# Nanobody mutations at a helix, strand and loop site on UPF0235 protein D7H99_01040

A tryptophan in a loop is the most distinctive residue of this site on the archaeal UPF0235 protein D7H99_01040, a site that also spans several strands and a C-terminal helix. All structures and effects described here were computed, and none was measured.

Target sequence (possibly one domain of the protein): MTLDGQAILHVKVHPAAKEEGIIGYNEWSGELKIAVKAIAEGGKANKALIHVISKSFNLPKEAVEITTGLKLKSKKVKLSTTDIQQIKDIIERKLA

Starting nanobody (VHH), numbered sequentially along the chain: QVQLQESGGGLVQAGGSLRLSCAASGNDDTILPMGWYRQAPGKEREFVASIYLETLTSYADSVKGRFTISRDNAKNTVYLQMNSLKPEDTAVYYCAVPGDYDDDSGDIYDYWGQGTQVTVSS

Backbone model:
Amino acid sequence: MTLDGQAILHVKVHPAAKEEGIIGYNEWSGELKIAVKAIAEGGKANKALIHVISKSFNLPKEAVEITTGLKLKSKKVKLSTTDIQQIKDIIERKLA
Amino acid sequence: QVQLQESGGGLVQAGGSLRLSCAASGNDDTILPMGWYRQAPGKEREFVASIYLETLTSYADSVKGRFTISRDNAKNTVYLQMNSLKPEDTAVYYCAVPGDYDDDSGDIYDYWGQGTQVTVSS
């Protein structure tokens, strides 16, 4: 499904973490570092990633899609949104 | 595919200023940092500055306080304001964006501009 507008994030997943959320970024790779509590087995980390992103950006989980890197820690995640600036603002606040 | 167009280089006397521009096109939906690197004759390419979003900036120690990176989202353009230039700032300046990566390997392919020459005379 394509909405009018999208934001694509490059993400590095940190599974099996004590706390979940956006924990940093790598300025060399351009990856947001996102921690999830779930382990990297059977798609558990991917489901947890979608939930963390959905909550972090106030989007329904259906607006969050892992488009690349399903079996890797480095992923592309598409956010279906008409307000890309809000996505940028949220990231800035969490990393500040 | 990201395409990068650099401009603003030239010859300037020490103590002078230049502003470099890097216009990006081709991947407007991807939220990525943009950065400046430079390569002087006989040296390896080195990091100068990067900007993530609008305000998350990083600088090499050698340019802190003299160079300022900024971004104009409306034009999808990143700028490098270079003040108090020194002869050792002479280099080809490249803008760069982290690129796409292969799903199977996770390799990241960076995109680079052609470079713009900055020459600082004494």

Initially, the binder's CDR1 paired with the target strand at Ile8, CDR2 lay against the helix around target Glu92, and CDR3 reached target Ser29 and Lys76. Framework Phe47 rested on the tryptophan, target Trp28. Each step mutated the binder and was compared with the baseline, the best design up to that point.

## Step 1: Ser50Lys and Gly106Tyr

Ser50Lys and Gly106Tyr were predicted to destabilize the complex. Ser50 in CDR2 had only grazed target Glu27, and Gly106 in CDR3 target Leu72. The larger side chains may not have fitted, but no reliable pose emerged, and the baseline stood.

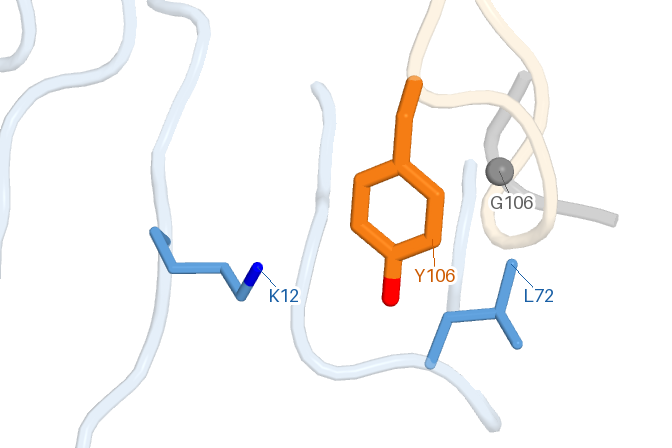
Gly106Tyr near target Lys12 and Leu72, overlaid on the earlier pose, with the old side chain gray, the new one orange and target residues blue. Throughout, dashed lines are the polar contacts of just the one model drawn; a bond that most other predictions lack is treated as absent in the text.

## Step 2: Thr30Gly and Leu56Phe

With Thr30Gly and Leu56Phe, predicted affinity decreased. Thr30 in CDR1 had packed against target Ile8, and Leu56 in CDR2 against target Tyr25, Glu92 and Leu95. Glycine removes a side chain and loosens the backbone, a possible cause, although the variant's placement was uncertain. Neither mutation was kept.

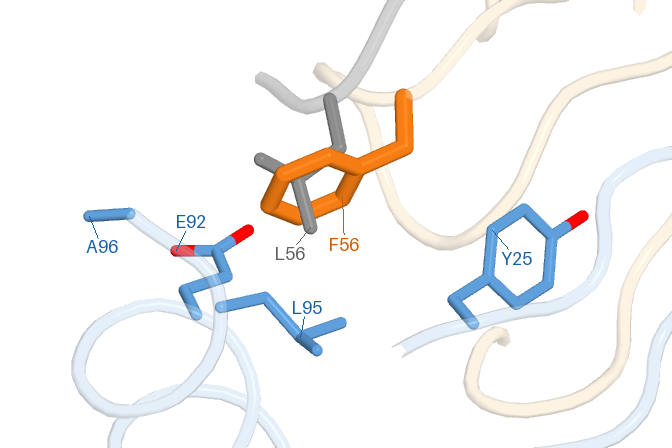
Leu56Phe beside target Tyr25, Glu92, Leu95 and Ala96.

## Step 3: Thr30Ser and Leu53Asn

The Thr30Ser and Leu53Asn variant was predicted to bind worse and was dropped. Leu53 in CDR2 had rested on target Lys88, Ile91 and Glu92. Both mutations reduced nonpolar surface, which may have weakened packing, but there was no dependable model to check.

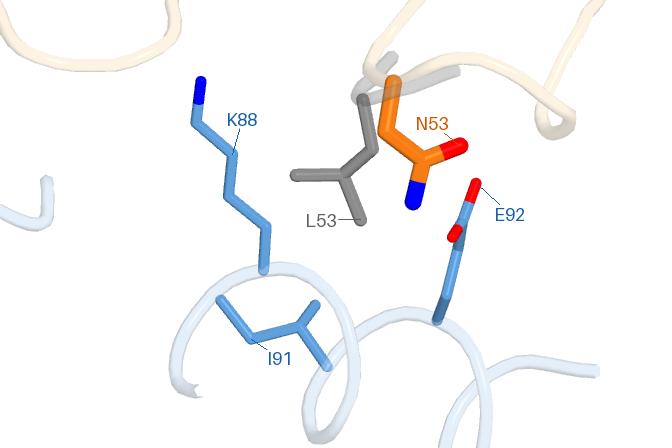
Leu53Asn near target Lys88, Ile91 and Glu92, overlaid on the earlier pose.

## Step 4: Asp110Tyr

Asp110Tyr was predicted to stabilize the complex and entered the baseline. The CDR3 aspartate had made no lasting contact, whereas tyrosine hydrogen-bonded to the backbone of target Trp28. Its longer reach apparently outweighed the loss of binder Tyr101's hydrogen bond to the target Lys75 backbone.

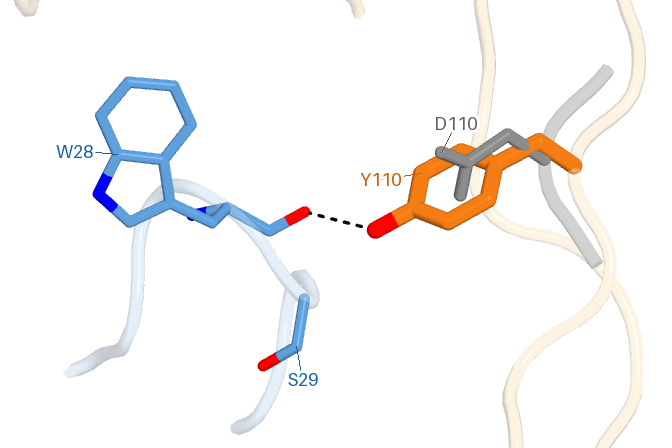
Asp110Tyr beside target Trp28 and Ser29.

## Step 5: Asp29Gln and Pro98Leu

Asp29Gln with Pro98Leu decreased predicted affinity and was discarded. Asp29 in CDR1 had hydrogen-bonded to target Gln6 and paired its backbone with target Ile8, while Pro98 in CDR3 lay on target Ser29. The variant could not be placed reliably, leaving the cause open.

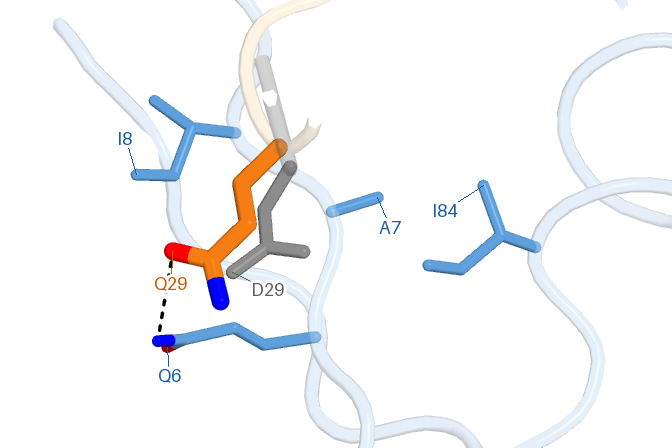
Asp29Gln with target Gln6, Ala7, Ile8 and Ile84.

## Step 6: Thr30Val and Thr55Arg

Thr30Val and Thr55Arg left predicted affinity about unchanged, so the baseline stayed. Valine, shaped like threonine, still packed against target Ile8. In CDR2, Arg55 kept the backbone hydrogen bond to target Glu92 and replaced threonine's side-chain bond with a salt bridge, perhaps an even trade given the cost of ordering a long, flexible side chain.

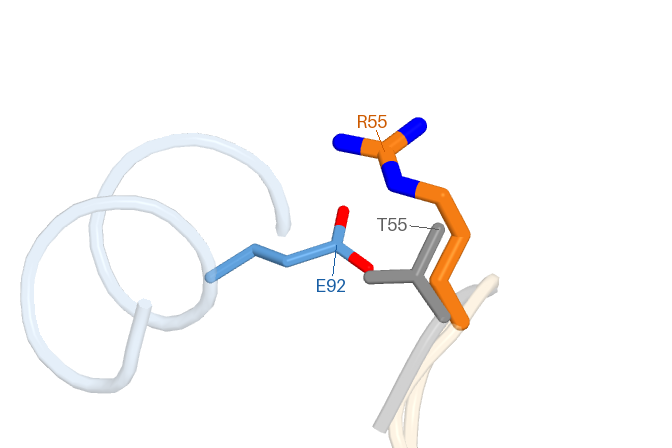
Thr55Arg beside target Glu92.

## Step 7: Pro33Leu and Tyr110Ala

Pro33Leu and Tyr110Ala were predicted to destabilize the complex severely and were rejected. Pro33 in CDR1 had touched target Gly30. Alanine cannot supply Tyr110's hydrogen bond to the target Trp28 backbone, a plausible cause, but the pose was unresolved and neither mutation was isolated.

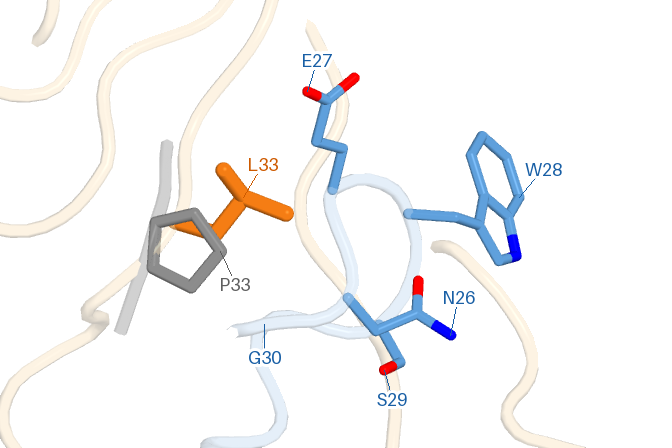
Pro33Leu with target Asn26, Glu27, Trp28, Ser29 and Gly30.

## Step 8: Tyr52Phe and Glu54Ser

The design carrying Tyr52Phe and Glu54Ser, both in CDR2, was predicted to bind better and became the baseline. Phe52 kept tyrosine's packing against target Tyr25, Ile91 and Leu95, a largely nonpolar patch. Glu54 had sat near the like-charged target Glu92, to which Ser54 now made a backbone hydrogen bond. Relief of repulsion probably helped, though the mutations were not tested separately.

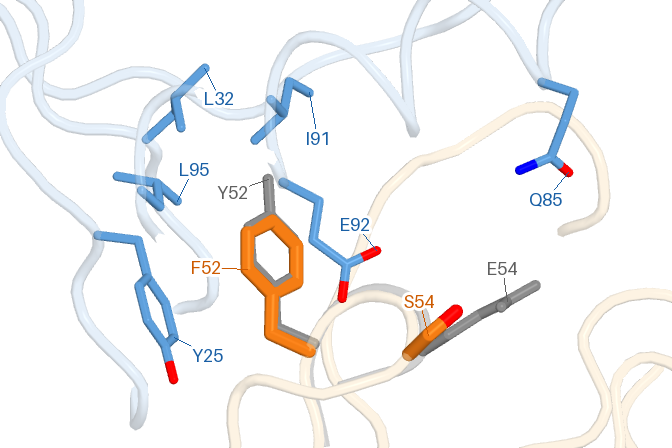
Tyr52Phe and Glu54Ser with target Tyr25, Leu32, Gln85, Ile91, Glu92 and Leu95.

## Step 9: Phe52Glu and Leu53Tyr

Predicted affinity decreased sharply with Phe52Glu and Leu53Tyr, which were not retained. Both original residues had packed against target Ile91. No trustworthy pose was obtained, but a charge on the nonpolar patch and a bulkier neighbor against the helix could each have been costly.

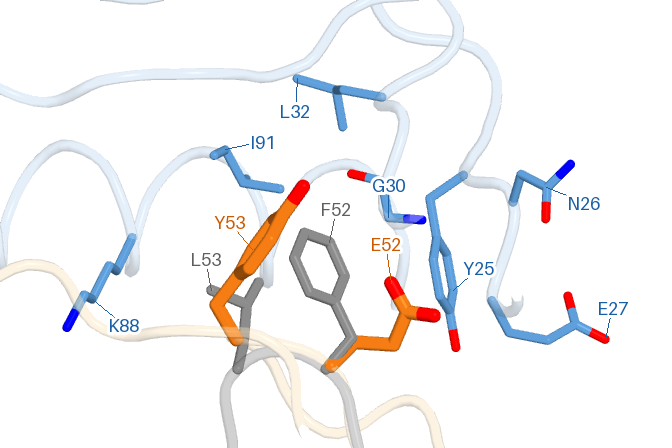
Phe52Glu and Leu53Tyr near target Tyr25, Leu32, Lys88 and Ile91, overlaid on the earlier pose.

## Step 10: Leu56Ser, Ser58Asp and Asp100Tyr

Leu56Ser, Ser58Asp and Asp100Tyr were predicted to bind far worse and were set aside. Leu56 had covered target Tyr25 and Leu95, Ser58 in CDR2 had skimmed target Glu27, and Asp100 in CDR3 had formed a salt bridge with target Lys76. Lost packing, new repulsion and the missing bridge were all possible causes, with no firm model to distinguish them.

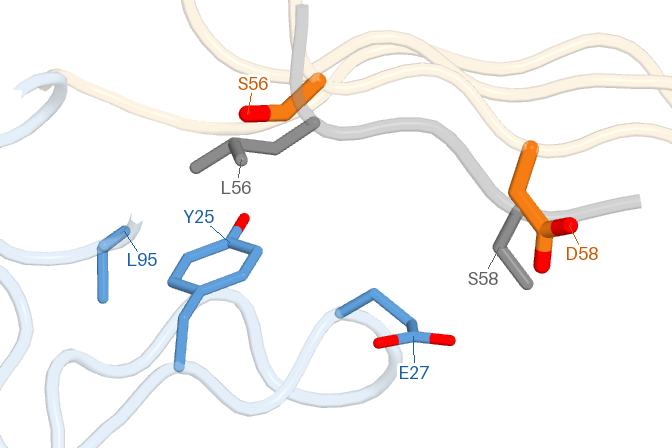
Leu56Ser and Ser58Asp with target Tyr25, Glu27 and Leu95.

## Step 11: Leu56Phe and Pro98Tyr

Leu56Phe and Pro98Tyr were predicted to destabilize the complex, and the baseline held. Phe56 contacted target Glu92 and Leu95 but left Tyr25. Tyr98 gave up proline's packing on target Ser29 and merely brushed Glu27 and Trp28. Binder Tyr110 also lost its hydrogen bond, suggesting a disturbed CDR3 despite new bonds elsewhere.

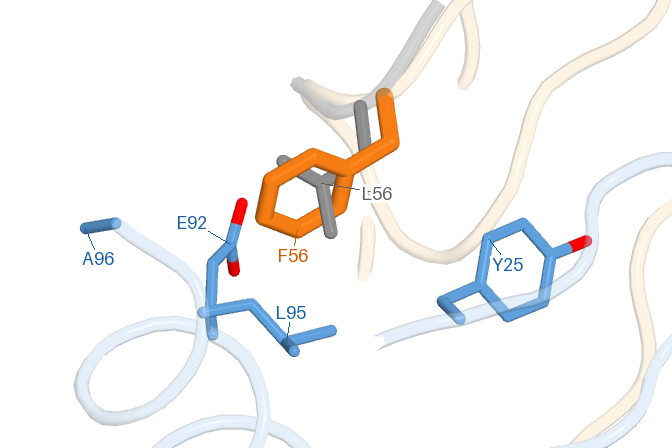
Leu56Phe beside target Tyr25, Glu92, Leu95 and Ala96.

## Step 12: Pro33Met and Thr55Ser

Pro33Met with Thr55Ser greatly decreased predicted affinity and was not adopted. Met33 reached beyond target Gly30 to Tyr25, Glu27 and Ser29, while Ser55 kept only its side-chain hydrogen bond to target Glu92. Binder Asp29 and Ile31 lost their backbone pairing with target Ile8, which may have cost more than the new packing returned.

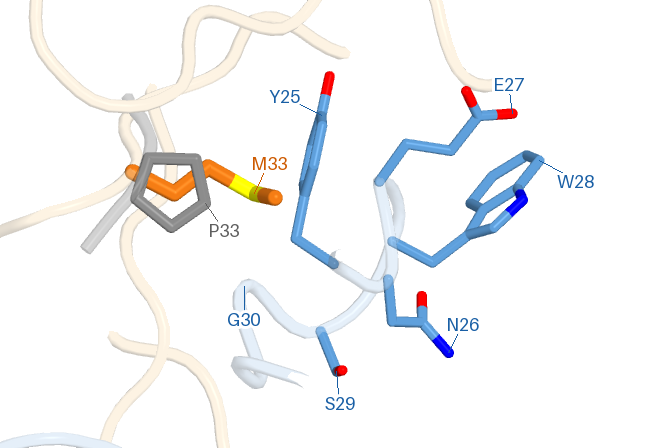
Pro33Met with target Tyr25 and the adjoining residues Asn26 to Gly30.

## Step 13: Leu53Tyr and Pro98Asn

Leu53Tyr and Pro98Asn were predicted to destabilize the complex strongly and were abandoned. They replaced residues that had packed on the target helix and on target Ser29, respectively. The binding mode was undetermined, although both positions had also been changed in earlier unfavorable variants.

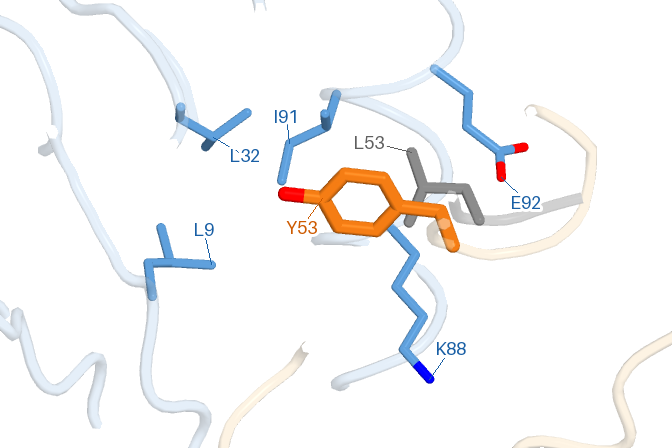
Leu53Tyr with target Leu9, Leu32, Lys88, Ile91 and Glu92.

## Step 14: Asp29Phe and Pro33Leu

Predicted affinity increased with Asp29Phe and Pro33Leu, and both were carried forward. The pose shifted: Phe29 packed against target Ile8 and His10 instead of bonding to Gln6, and Leu33 added target Glu27 to its Gly30 contact. Backbone pairing with target Ile8 passed from binder residues 29 and 31 to Thr30. Unlike in step 12, CDR1 thus remained paired with the strand, apparently in a new register.

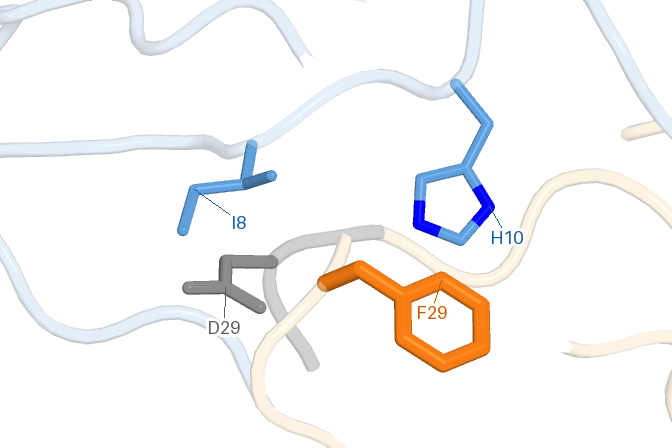
Asp29Phe beside target Ile8 and His10, with the earlier binder overlaid on the variant's pose.

## Step 15: Thr30Gly and Leu32Trp

The Thr30Gly and Leu32Trp variant was predicted to bind much worse and was dropped. In CDR1, Trp32 packed against target Leu9, Lys88 and Ile91, where leucine had made only glancing contacts. Gly30, however, lost threonine's hydrogen bonds to the target Ile8 backbone, and binder Phe29 and Phe52 lost packing. Added flexibility or bulk may have displaced the loop.

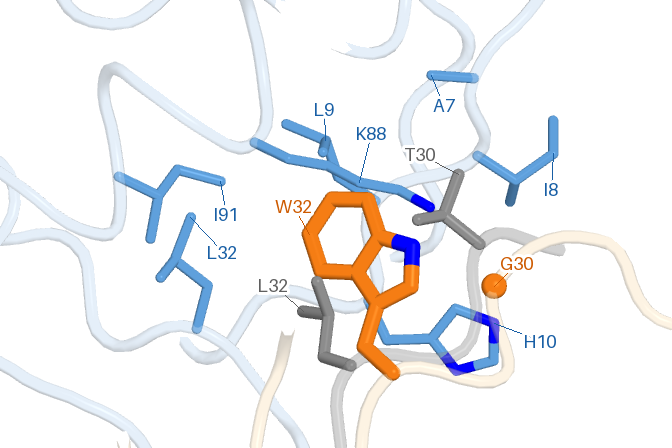
Leu32Trp and Thr30Gly with target Ala7 to His10, Leu32, Lys88 and Ile91.

## Step 16: Gly26Pro and Phe52Ile

Gly26Pro and Phe52Ile produced a large decrease in predicted affinity and were rejected. Gly26 had made no stable target contact, but proline could have distorted CDR1. Isoleucine may also have covered target Tyr25, Ile91 and Leu95 less well than a ring. An uncertain pose left both explanations tentative.

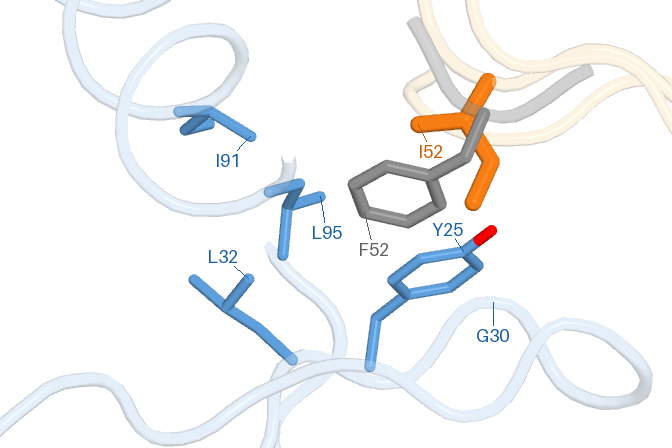
Phe52Ile with target Tyr25, Gly30, Leu32, Ile91 and Leu95.

## Step 17: Thr55Ser, Leu56Phe and Asp102Gln

Thr55Ser, Leu56Phe and Asp102Gln together were predicted to stabilize the complex and joined the baseline. Ser55 shed threonine's packing but preserved its hydrogen bonds to target Glu92. Phe56 extended leucine's coverage of target Tyr25 and Leu95 to Glu92 and Ala96. Position 102 in CDR3 stayed free of steady contacts. The broader packing may have helped, though Phe56 had not been enough with other partners in steps 2 and 11.

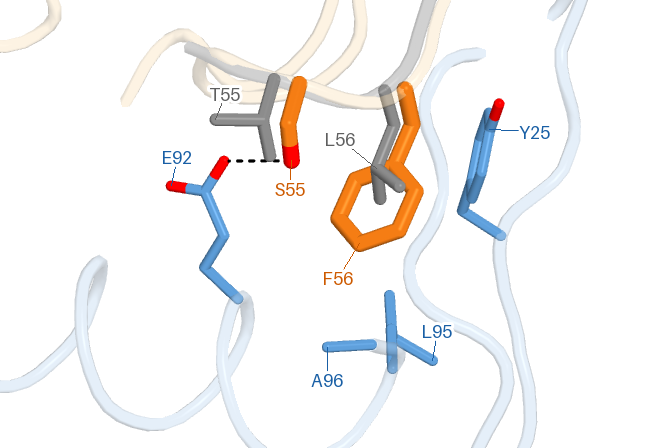
Leu56Phe and Thr55Ser with target Tyr25, Glu92, Leu95 and Ala96.

## Step 18: Leu33Pro

The reversion Leu33Pro was predicted to bind far worse, so leucine stayed. Proline kept target Gly30 but lost Glu27 and Trp28. The pose shifted, and backbone pairing with target Ile8 moved from binder Thr30 back to residue 29. This single mutation suggested that, alongside Phe29, Leu33 supported the new CDR1 register.

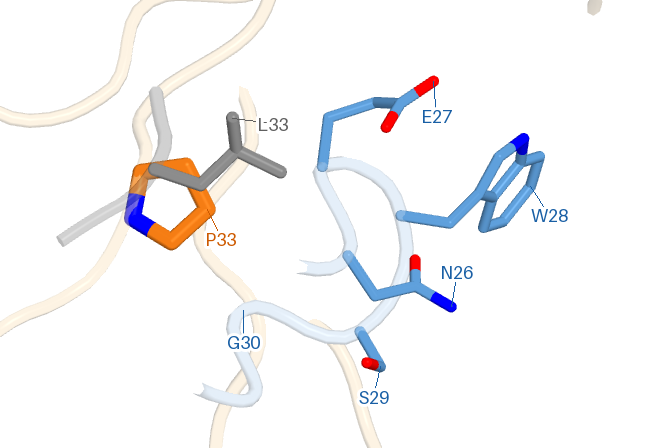
Leu33Pro with target Asn26, Glu27, Trp28, Ser29 and Gly30.

## The resulting design

The best design came from step 17 and carried Asp29Phe, Pro33Leu, Tyr52Phe, Glu54Ser, Thr55Ser, Leu56Phe, Asp102Gln and Asp110Tyr. It was predicted to bind far better than the starting nanobody, with a confidently modelled interface.

Final sequence: QVQLQESGGGLVQAGGSLRLSCAASGNDFTILLMGWYRQAPGKEREFVASIFLSSFTSYADSVKGRFTISRDNAKNTVYLQMNSLKPEDTAVYYCAVPGDYQDDSGDIYYYWGQGTQVTVSS

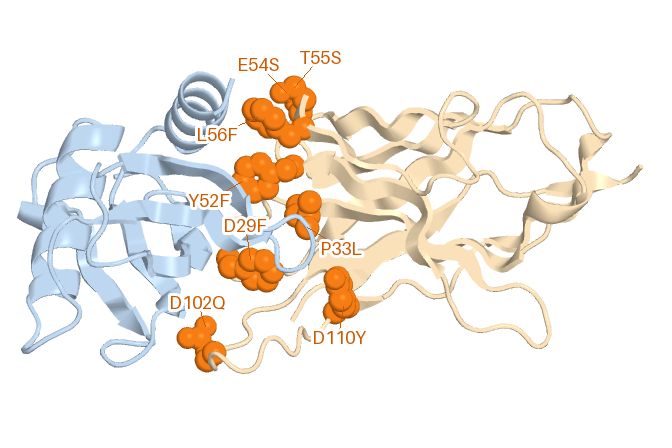
The whole final complex, with the target pale blue, the binder pale orange and side chains differing from the start as orange spheres.

## What the predictions favored

Against target Tyr25 and the helix face of Ile91 and Leu95, the predictions favored nonpolar CDR2 residues: phenylalanine at binder positions 52 and 56, and leucine at 53. Target Glu92 suited small, neutral hydrogen-bonding partners at 54 and 55.

Along the target strand, they favored backbone pairing with Ile8, supplied by binder Thr30 and flanked by Phe29. The target Trp28 loop was held by binder Leu33, Phe47, Pro98, Ile108 and Tyr110, whose side chain reached the loop's backbone. Binder Asp100 complemented target Lys76.

The predictions argued against proline at binder position 33 alongside Phe29. More tentatively, because these mutations came in combinations, they disfavored glycine at 30, nonaromatic residues at 52, replacing Leu53 or Pro98, and acids near target Glu27 or Glu92. Extra packing was not favored when it came with the loss of CDR1's pairing to the target strand.